# Fitting a nanobody to a helical patch of clathrin

A helical surface that mixes charged side chains with aromatic rings poses a chemical problem: a binder must cover the rings while compensating every polar group it takes out of water. Here that surface belongs to a segment of clathrin heavy chain from Symbiodinium, and the binder is a 120-residue nanobody. All structures and binding outcomes below are computer predictions, with nothing measured at the bench.

Target sequence: MYTELATMYAKYKPKMLMDFIKMNIQKLNIPKLINACERHYHWEHAVFLYTHYDEYDQAANTMMAGDLSAAVPWILHF

Starting nanobody: QVQLQESGGGLVQAGGSLRLSCAASGSISRFSAIDWDRQAPGKQRELVATIFFTGRTNYADSVKGRFTISRDNAKNTVYLQMNSLKPEDTAVYYCNALKGSRDYPGIDYWGQGTQVTVSS

In silico complex, binder last:
Amino acid sequence: MYTELATMYAKYKPKMLMDFIKMNIQKLNIPKLINACERHYHWEHAVFLYTHYDEYDQAANTMMAGDLSAAVPWILHF
Amino acid sequence: QVQLQESGGGLVQAGGSLRLSCAASGSISRFSAIDWDRQAPGKQRELVATIFFTGRTNYADSVKGRFTISRDNAKNTVYLQMNSLKPEDTAVYYCNALKGSRDYPGIDYWGQGTQVTVSS
């Protein structure tokens, strides 16, 4: 129930997702939620989850993916 | 915009192997994830494997250790290597990609599927 609702926030209401995660983190299936966050381009949320569970290599890789994703639209303006 | 075409299905004896391909066409896009799903007759569609933009992979428990997802970005193609096949793996296999951004839900693209039949 909670993980499925978090997935719906990731898809439809991403601005509410971080607060929902922080309030309910003990009830969430974290691997499943990381998959949803990465799928829906929420790199910051995936980094938070990886870091919270001491997965620092994965957090760093995810931050780099987010930076590349954000940089591509900026480059297209030039 | 993006069209997906699966291939590589067929009939194989239990214990055998197959490699499925999902070729993408259309404009260049940055996919957050590309999936292989399957659907057996009378059953719900099941997620089999995912490859993420970061290169990370994820597998259903029923195929872990037997299936490997990979991709070749230069060819716009995703592969599913299926080893140690079982009759339970019999299904139509679909590839799926999500094109979108963090600001909206995005658009799912599906192929038409390729049949995999594993005989005992």

Numbering runs sequentially along each chain and follows no antibody scheme. Each variant makes one replacement in the incumbent, the best design so far, and only improvements are carried forward.

## The CDR3 and CDR1 loops

The starting design has no reliable placement on the target, so its CDR3 residue K99 has no assignable partners. Is K99L predicted to be an improvement?

No, the two are roughly equal, and K99 stays. The variant's placement is just as uncertain.

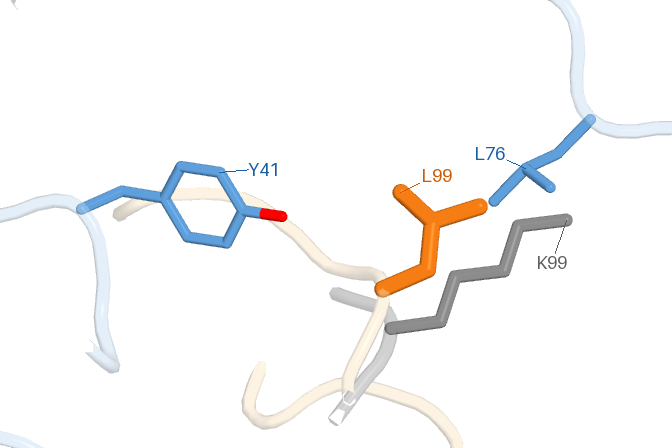
K99L near target Y41 and L76, with the old side chain gray, the new one orange and target residues blue. Throughout, dashed lines are the polar contacts of just the one model drawn; the text counts only contacts that most of the models share.

Binder D35, in CDR1, likewise has no defined contacts. Does D35E retain less predicted affinity than the incumbent?

Yes, it retains less. Glutamate carries the same charge on a longer arm, but without a dependable structure the loss goes unexplained.

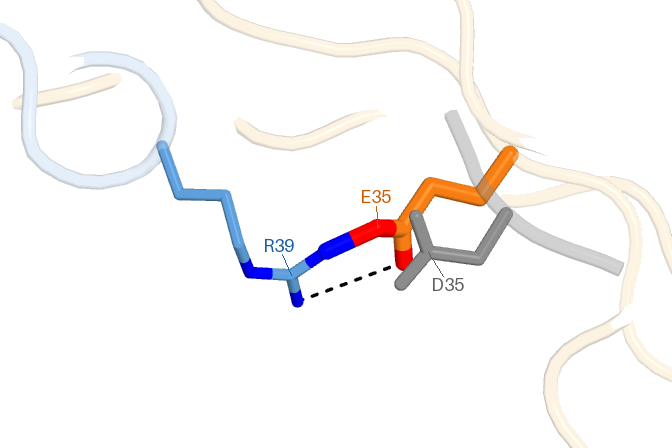
D35E beside target R39.

The partners of R102 in CDR3 are also unknown. Does R102H make this a weaker binder in the model?

It makes a stronger one, in fact, and becomes the incumbent. The nanobody now takes a definite position, with H102 resting against target H42 and hydrogen bonding to it. A compact, mostly neutral ring may suit that neighbor better than a long cation.

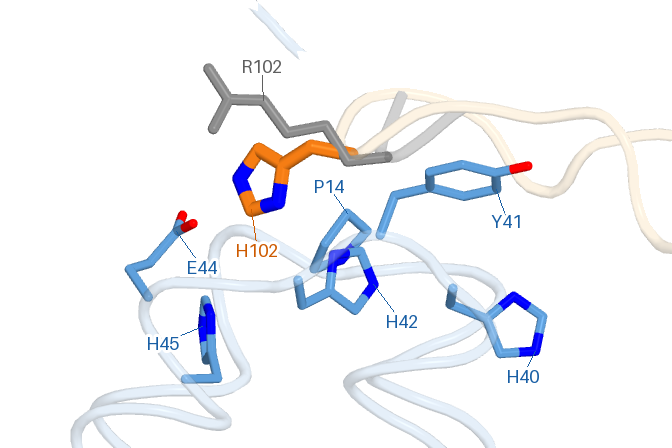
R102H among target H40, Y41, H42 and H45.

In CDR1, S32 lies against target R39, Y41 and W43. It hydrogen bonds to the backbone of R39, while its own backbone bonds to Y41. With S32V as the only difference, would predicted binding remain the same?

No, it would fall sharply. The complex is no longer well defined, plausibly because valine removes the hydroxyl and pushes a branched side chain into a tight space.

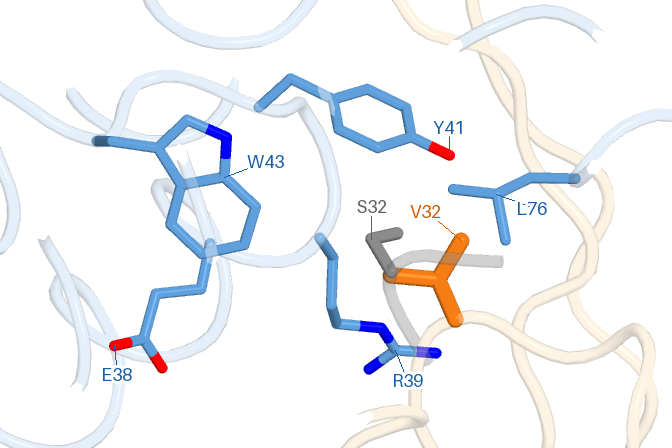
S32V with target R39, Y41 and W43.

L98 in CDR3 leans on target R39 and H40, and its backbone hydrogen bonds to Y41. Is L98D expected to improve on the incumbent?

No, it is a long step backward, and no trustworthy arrangement emerges. Aspartate looks attractive beside arginine, but leucine's nonpolar fit probably matters more here.

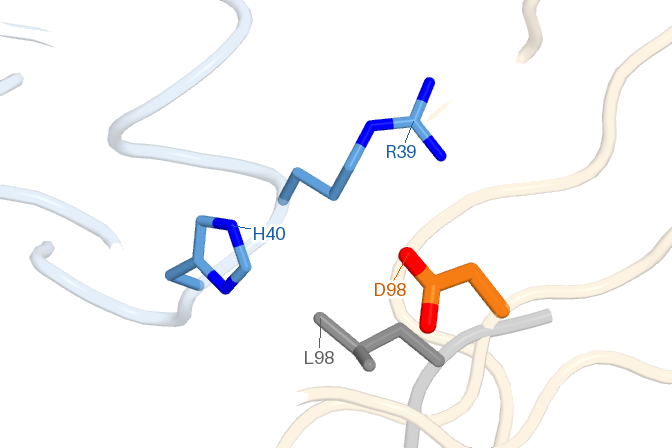
L98D beside target R39 and H40.

Binder S32 still nestles among target R39, Y41 and W43. Does S32T retain less modelled affinity?

Yes, it retains less, though the loss is milder than with valine. Its docking is uncertain too. Threonine keeps a hydroxyl but shares valine's branching, which suggests that serine's small size counts alongside its hydrogen bond.

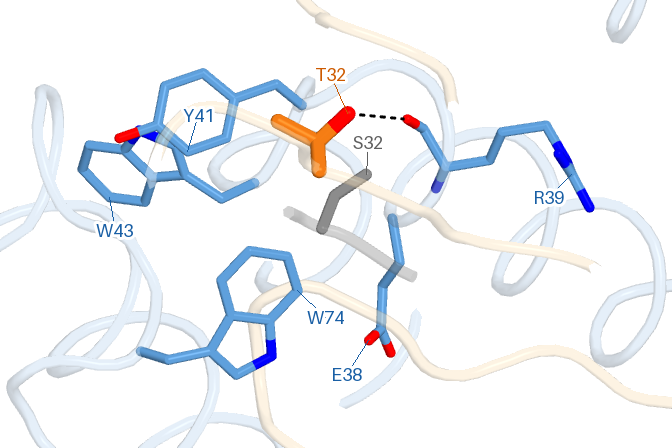
S32T with target E38, R39, Y41 and W43.

## CDR2 and the end of CDR1

F53 in CDR2 sits against target W43 and A65. Is F53R predicted to weaken the binder?

No, it comes out far stronger and takes over as incumbent. R53 keeps both contacts and adds a hydrogen bond to the backbone of target A65. Its long stem seems to stand in for the ring while its tip satisfies a carbonyl near the end of a helix.

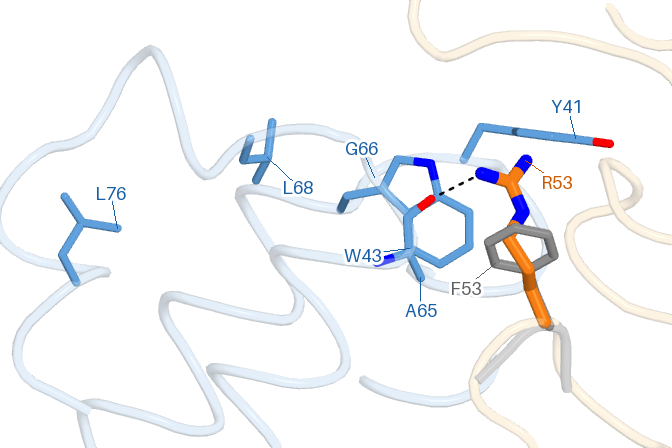
F53R with target W43, A65 and G66.

Binder R53 now touches target W43 and A65 and bonds to the latter's backbone. If R53Y were the only change, would computed binding hold steady?

No, it would drop steeply, and the nanobody loses its defined position. Tyrosine has a hydrogen bond donor, but its rigid ring presumably cannot place it as arginine does.

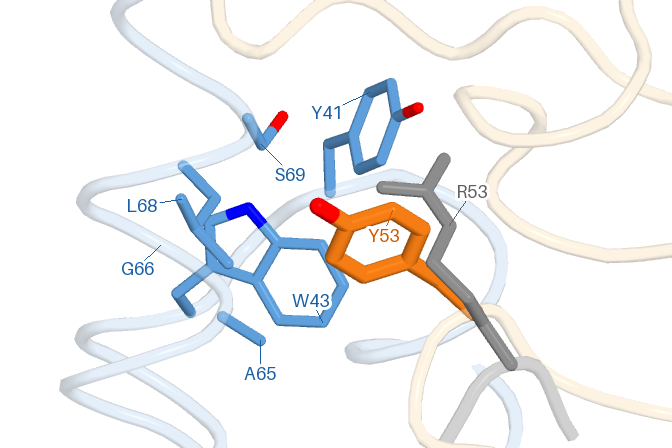
R53Y near target W43, A65 and L68.

In the incumbent, binder D35 forms a salt bridge with target R39. Is D35K a predicted improvement?

No, it is a major setback, with no convincing complex. The likely cause is that an attractive charge pair becomes two neighboring positive charges.

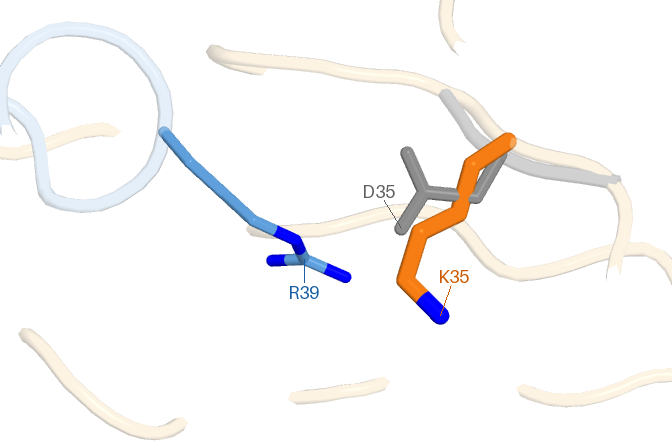
D35K, overlaid on the earlier design's pose, beside target R39.

F52 in CDR2 covers target N35 and E38. Does F52K keep less predicted affinity than the incumbent?

Yes, much less, and its placement becomes unreliable. Lysine could in principle pair with target E38, but this stretch of helix appears to prefer the flat face of phenylalanine.

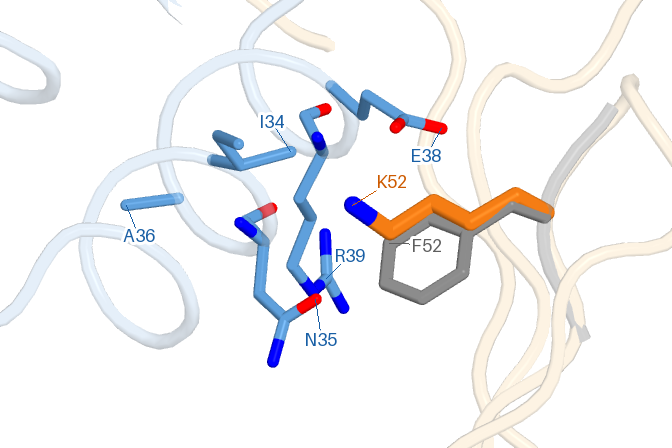
F52K, overlaid on the earlier design's pose, with target N35, E38 and R39.

## Around target residues 35 to 43

G100 in CDR3 only grazes target Y41. Does G100E make a weaker binder in the model?

Yes, a far weaker one. E100 does settle against Y41, but the nanobody shifts and its H102 no longer lies on target H42. A negative charge may be unwelcome here, although the contacts do not show why.

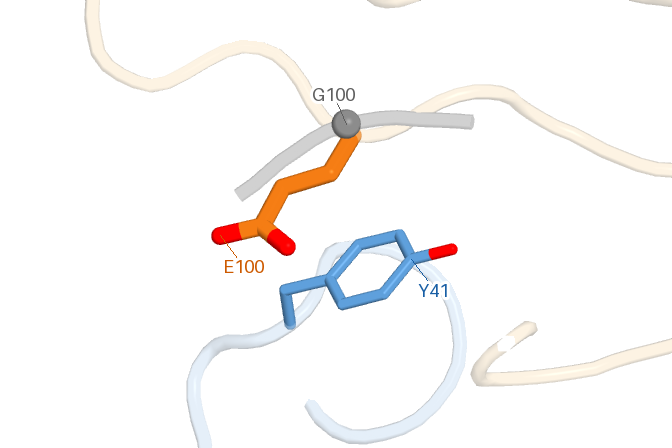
G100E beside target Y41.

Binder L98 remains against target R39 and H40. Would L98W leave predicted binding unchanged?

No, binding would decrease greatly, and the model cannot place the variant with confidence. Tryptophan is probably too bulky. Together with the aspartate result, this points to a need for a nonpolar side chain of moderate size.

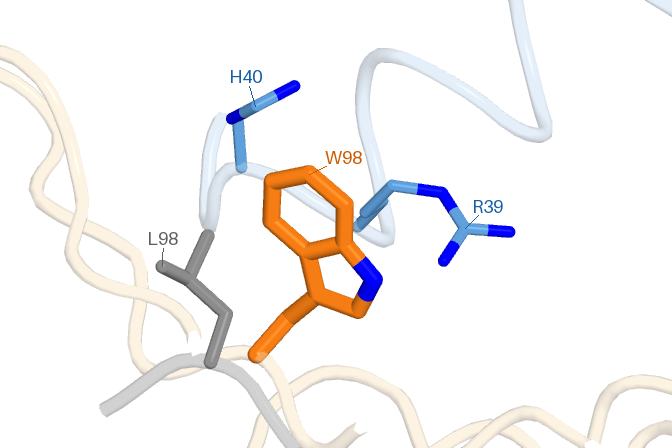
L98W next to target R39 and H40.

S101 in CDR3 makes only glancing contact with target H40 and Y41. Is S101Y expected to be an improvement?

No, it is a large step backward that leaves the binding geometry unresolved. Light contact need not mean spare room, and the ring may crowd the target or distort the loop.

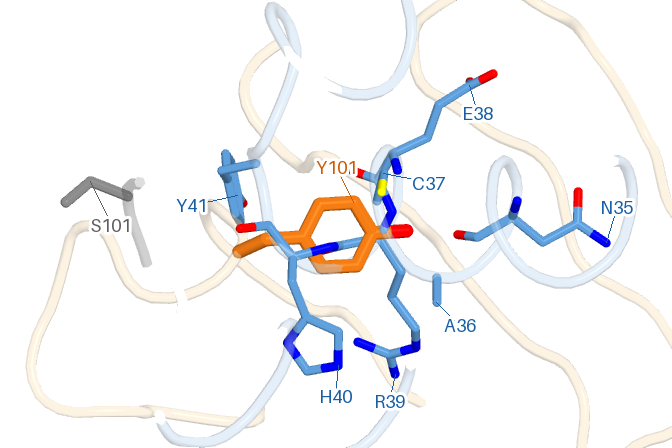
S101Y, overlaid on the earlier design's pose, near target R39, H40 and Y41.

Back in CDR2, R53 combines contact with target W43 and A65 with a bond to the A65 backbone. Does R53I retain less computed affinity?

Yes, far less. I53 touches target W43, A65, L68 and S69, and binder R30 reaches target A71, yet the hydrogen bond is gone. Since phenylalanine and tyrosine also trail arginine, its charged, bonding tip seems worth more than broader packing.

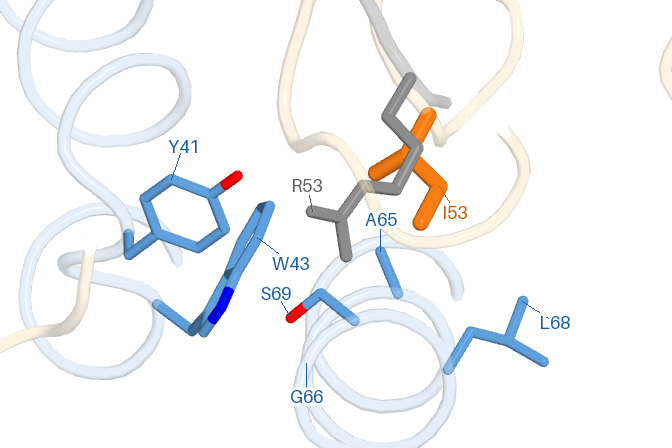
R53I among target W43, A65, L68 and S69.

Binder F52 still rests on target N35 and E38. Is F52W predicted to weaken binding?

Yes, severely, and no clear docking survives. Aromatic character alone is apparently insufficient. With lysine also disfavored, the size and shape of phenylalanine look important.

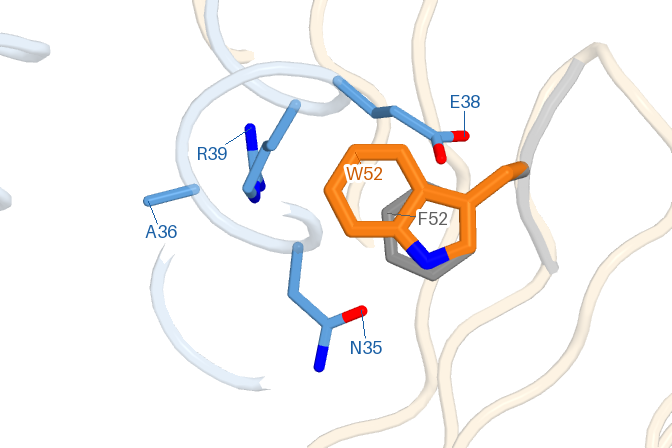
F52W, overlaid on the earlier design's pose, with target N35, E38 and R39.

## Along CDR3

Binder G100, which lacks a side chain, just brushes target Y41. With G100K as the sole difference, would predicted binding stay the same?

No, it would increase, and this variant becomes the incumbent. K100 lies against target Y41, binder Y104 gains target P14 and H42, and binder P105 gains target K11. Binder H102 loses its packing on H42, as it does with G100E, so that loss alone cannot explain the glutamate result. A positive charge may suit the ring of Y41 better and help the loop settle.

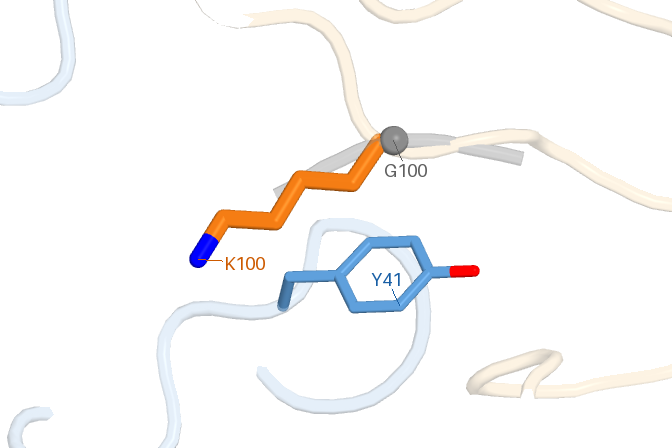
G100K beside target Y41.

Binder Y104 now spans target P14 and H42. Is Y104Q a predicted improvement on the incumbent?

No, it is much worse. Q104 holds no lasting contact with the target, probably because a flexible amide cannot supply the broad face that tyrosine offers to proline and histidine rings.

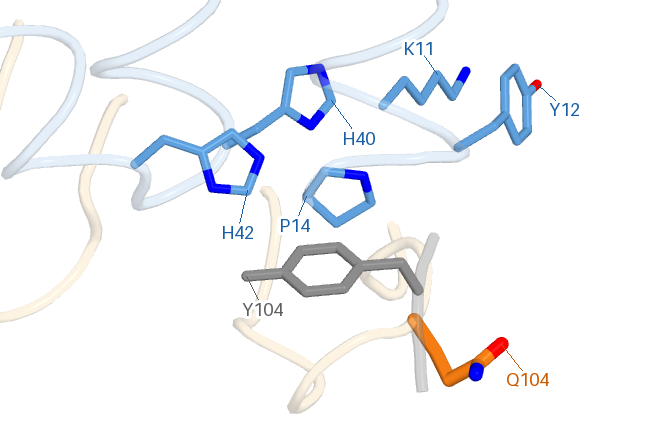
Y104Q with target Y12, P14 and H42.

Next along the loop, P105 fits against target K11 and Y12. Does P105Q retain less modelled affinity?

Yes, it retains less. Q105 finds no consistent partner, and binder Y104 loses its contact with target H42. Proline's rigidity may therefore help position its neighbor.

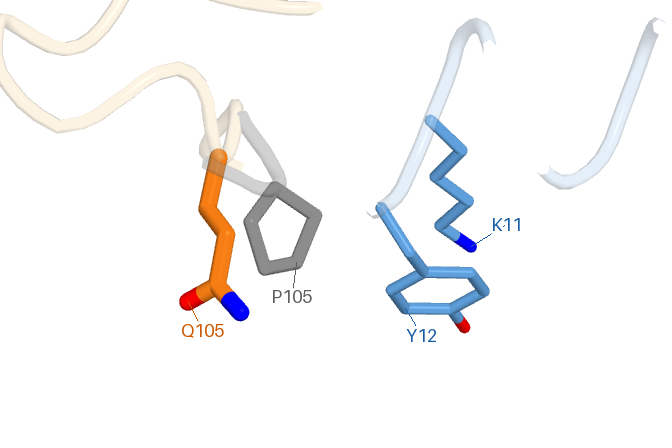
P105Q beside target K11 and Y12.

At the base of CDR3, N96 hydrogen bonds to target R39. Is N96S expected to make the binder weaker?

Yes, much weaker, and the complex becomes ill defined. Serine can also accept a hydrogen bond, but it is probably too short to reach the arginine.

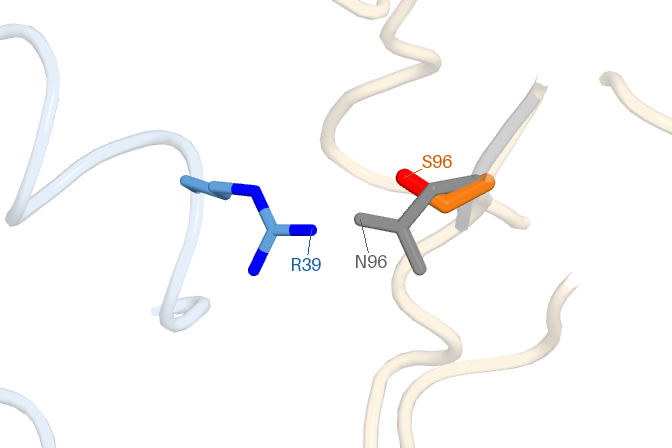
N96S, overlaid on the earlier design's pose, beside target R39.

## The whole interface

The best design carries R102H, F53R and G100K. It has a confidently modelled interface and is predicted to bind far better than the start.

Final nanobody: QVQLQESGGGLVQAGGSLRLSCAASGSISRFSAIDWDRQAPGKQRELVATIFRTGRTNYADSVKGRFTISRDNAKNTVYLQMNSLKPEDTAVYYCNALKKSHDYPGIDYWGQGTQVTVSS

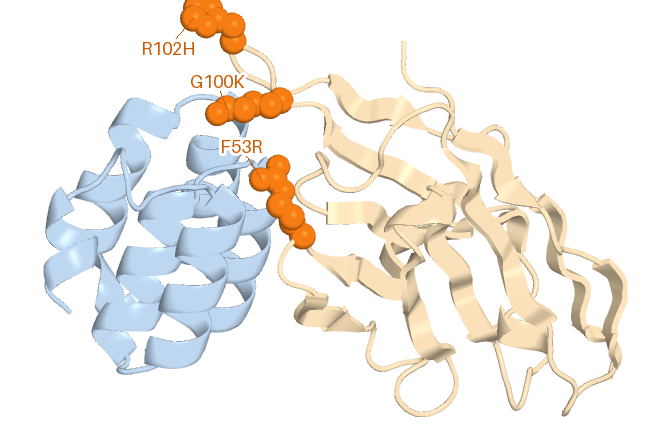
The final complex, with the target pale blue, the binder pale orange and side chains that differ from the start as orange spheres.

The predictions favor a binder that surrounds target R39, with salt bridges from D35 and D108, a hydrogen bond from N96, and close packing from a small S32, A33 and a medium-sized, nonpolar L98. In CDR2 they favor phenylalanine at 52 over target N35 and E38, and arginine at 53 against target W43 and the A65 backbone. Binder R56 adds hydrogen bonds to target N35 and Y50 and a salt bridge to E38, though no variant tests it, or binder A33 or D108.

Along CDR3, the favored residues are lysine at 100 against target Y41, tyrosine at 104 over target P14 and H42, and proline at 105 beside target K11 and Y12. Histidine at 102 helps when introduced, although it is not among the final contacts.

The predictions disfavor branching at binder position 32, a positive charge at 35, acids at 98 or 100, and extra bulk at 52, 98 or 101. They also argue against shortening N96, giving up the rings at 52, 104 and 105, or trading the hydrogen bond of R53 for more nonpolar contact.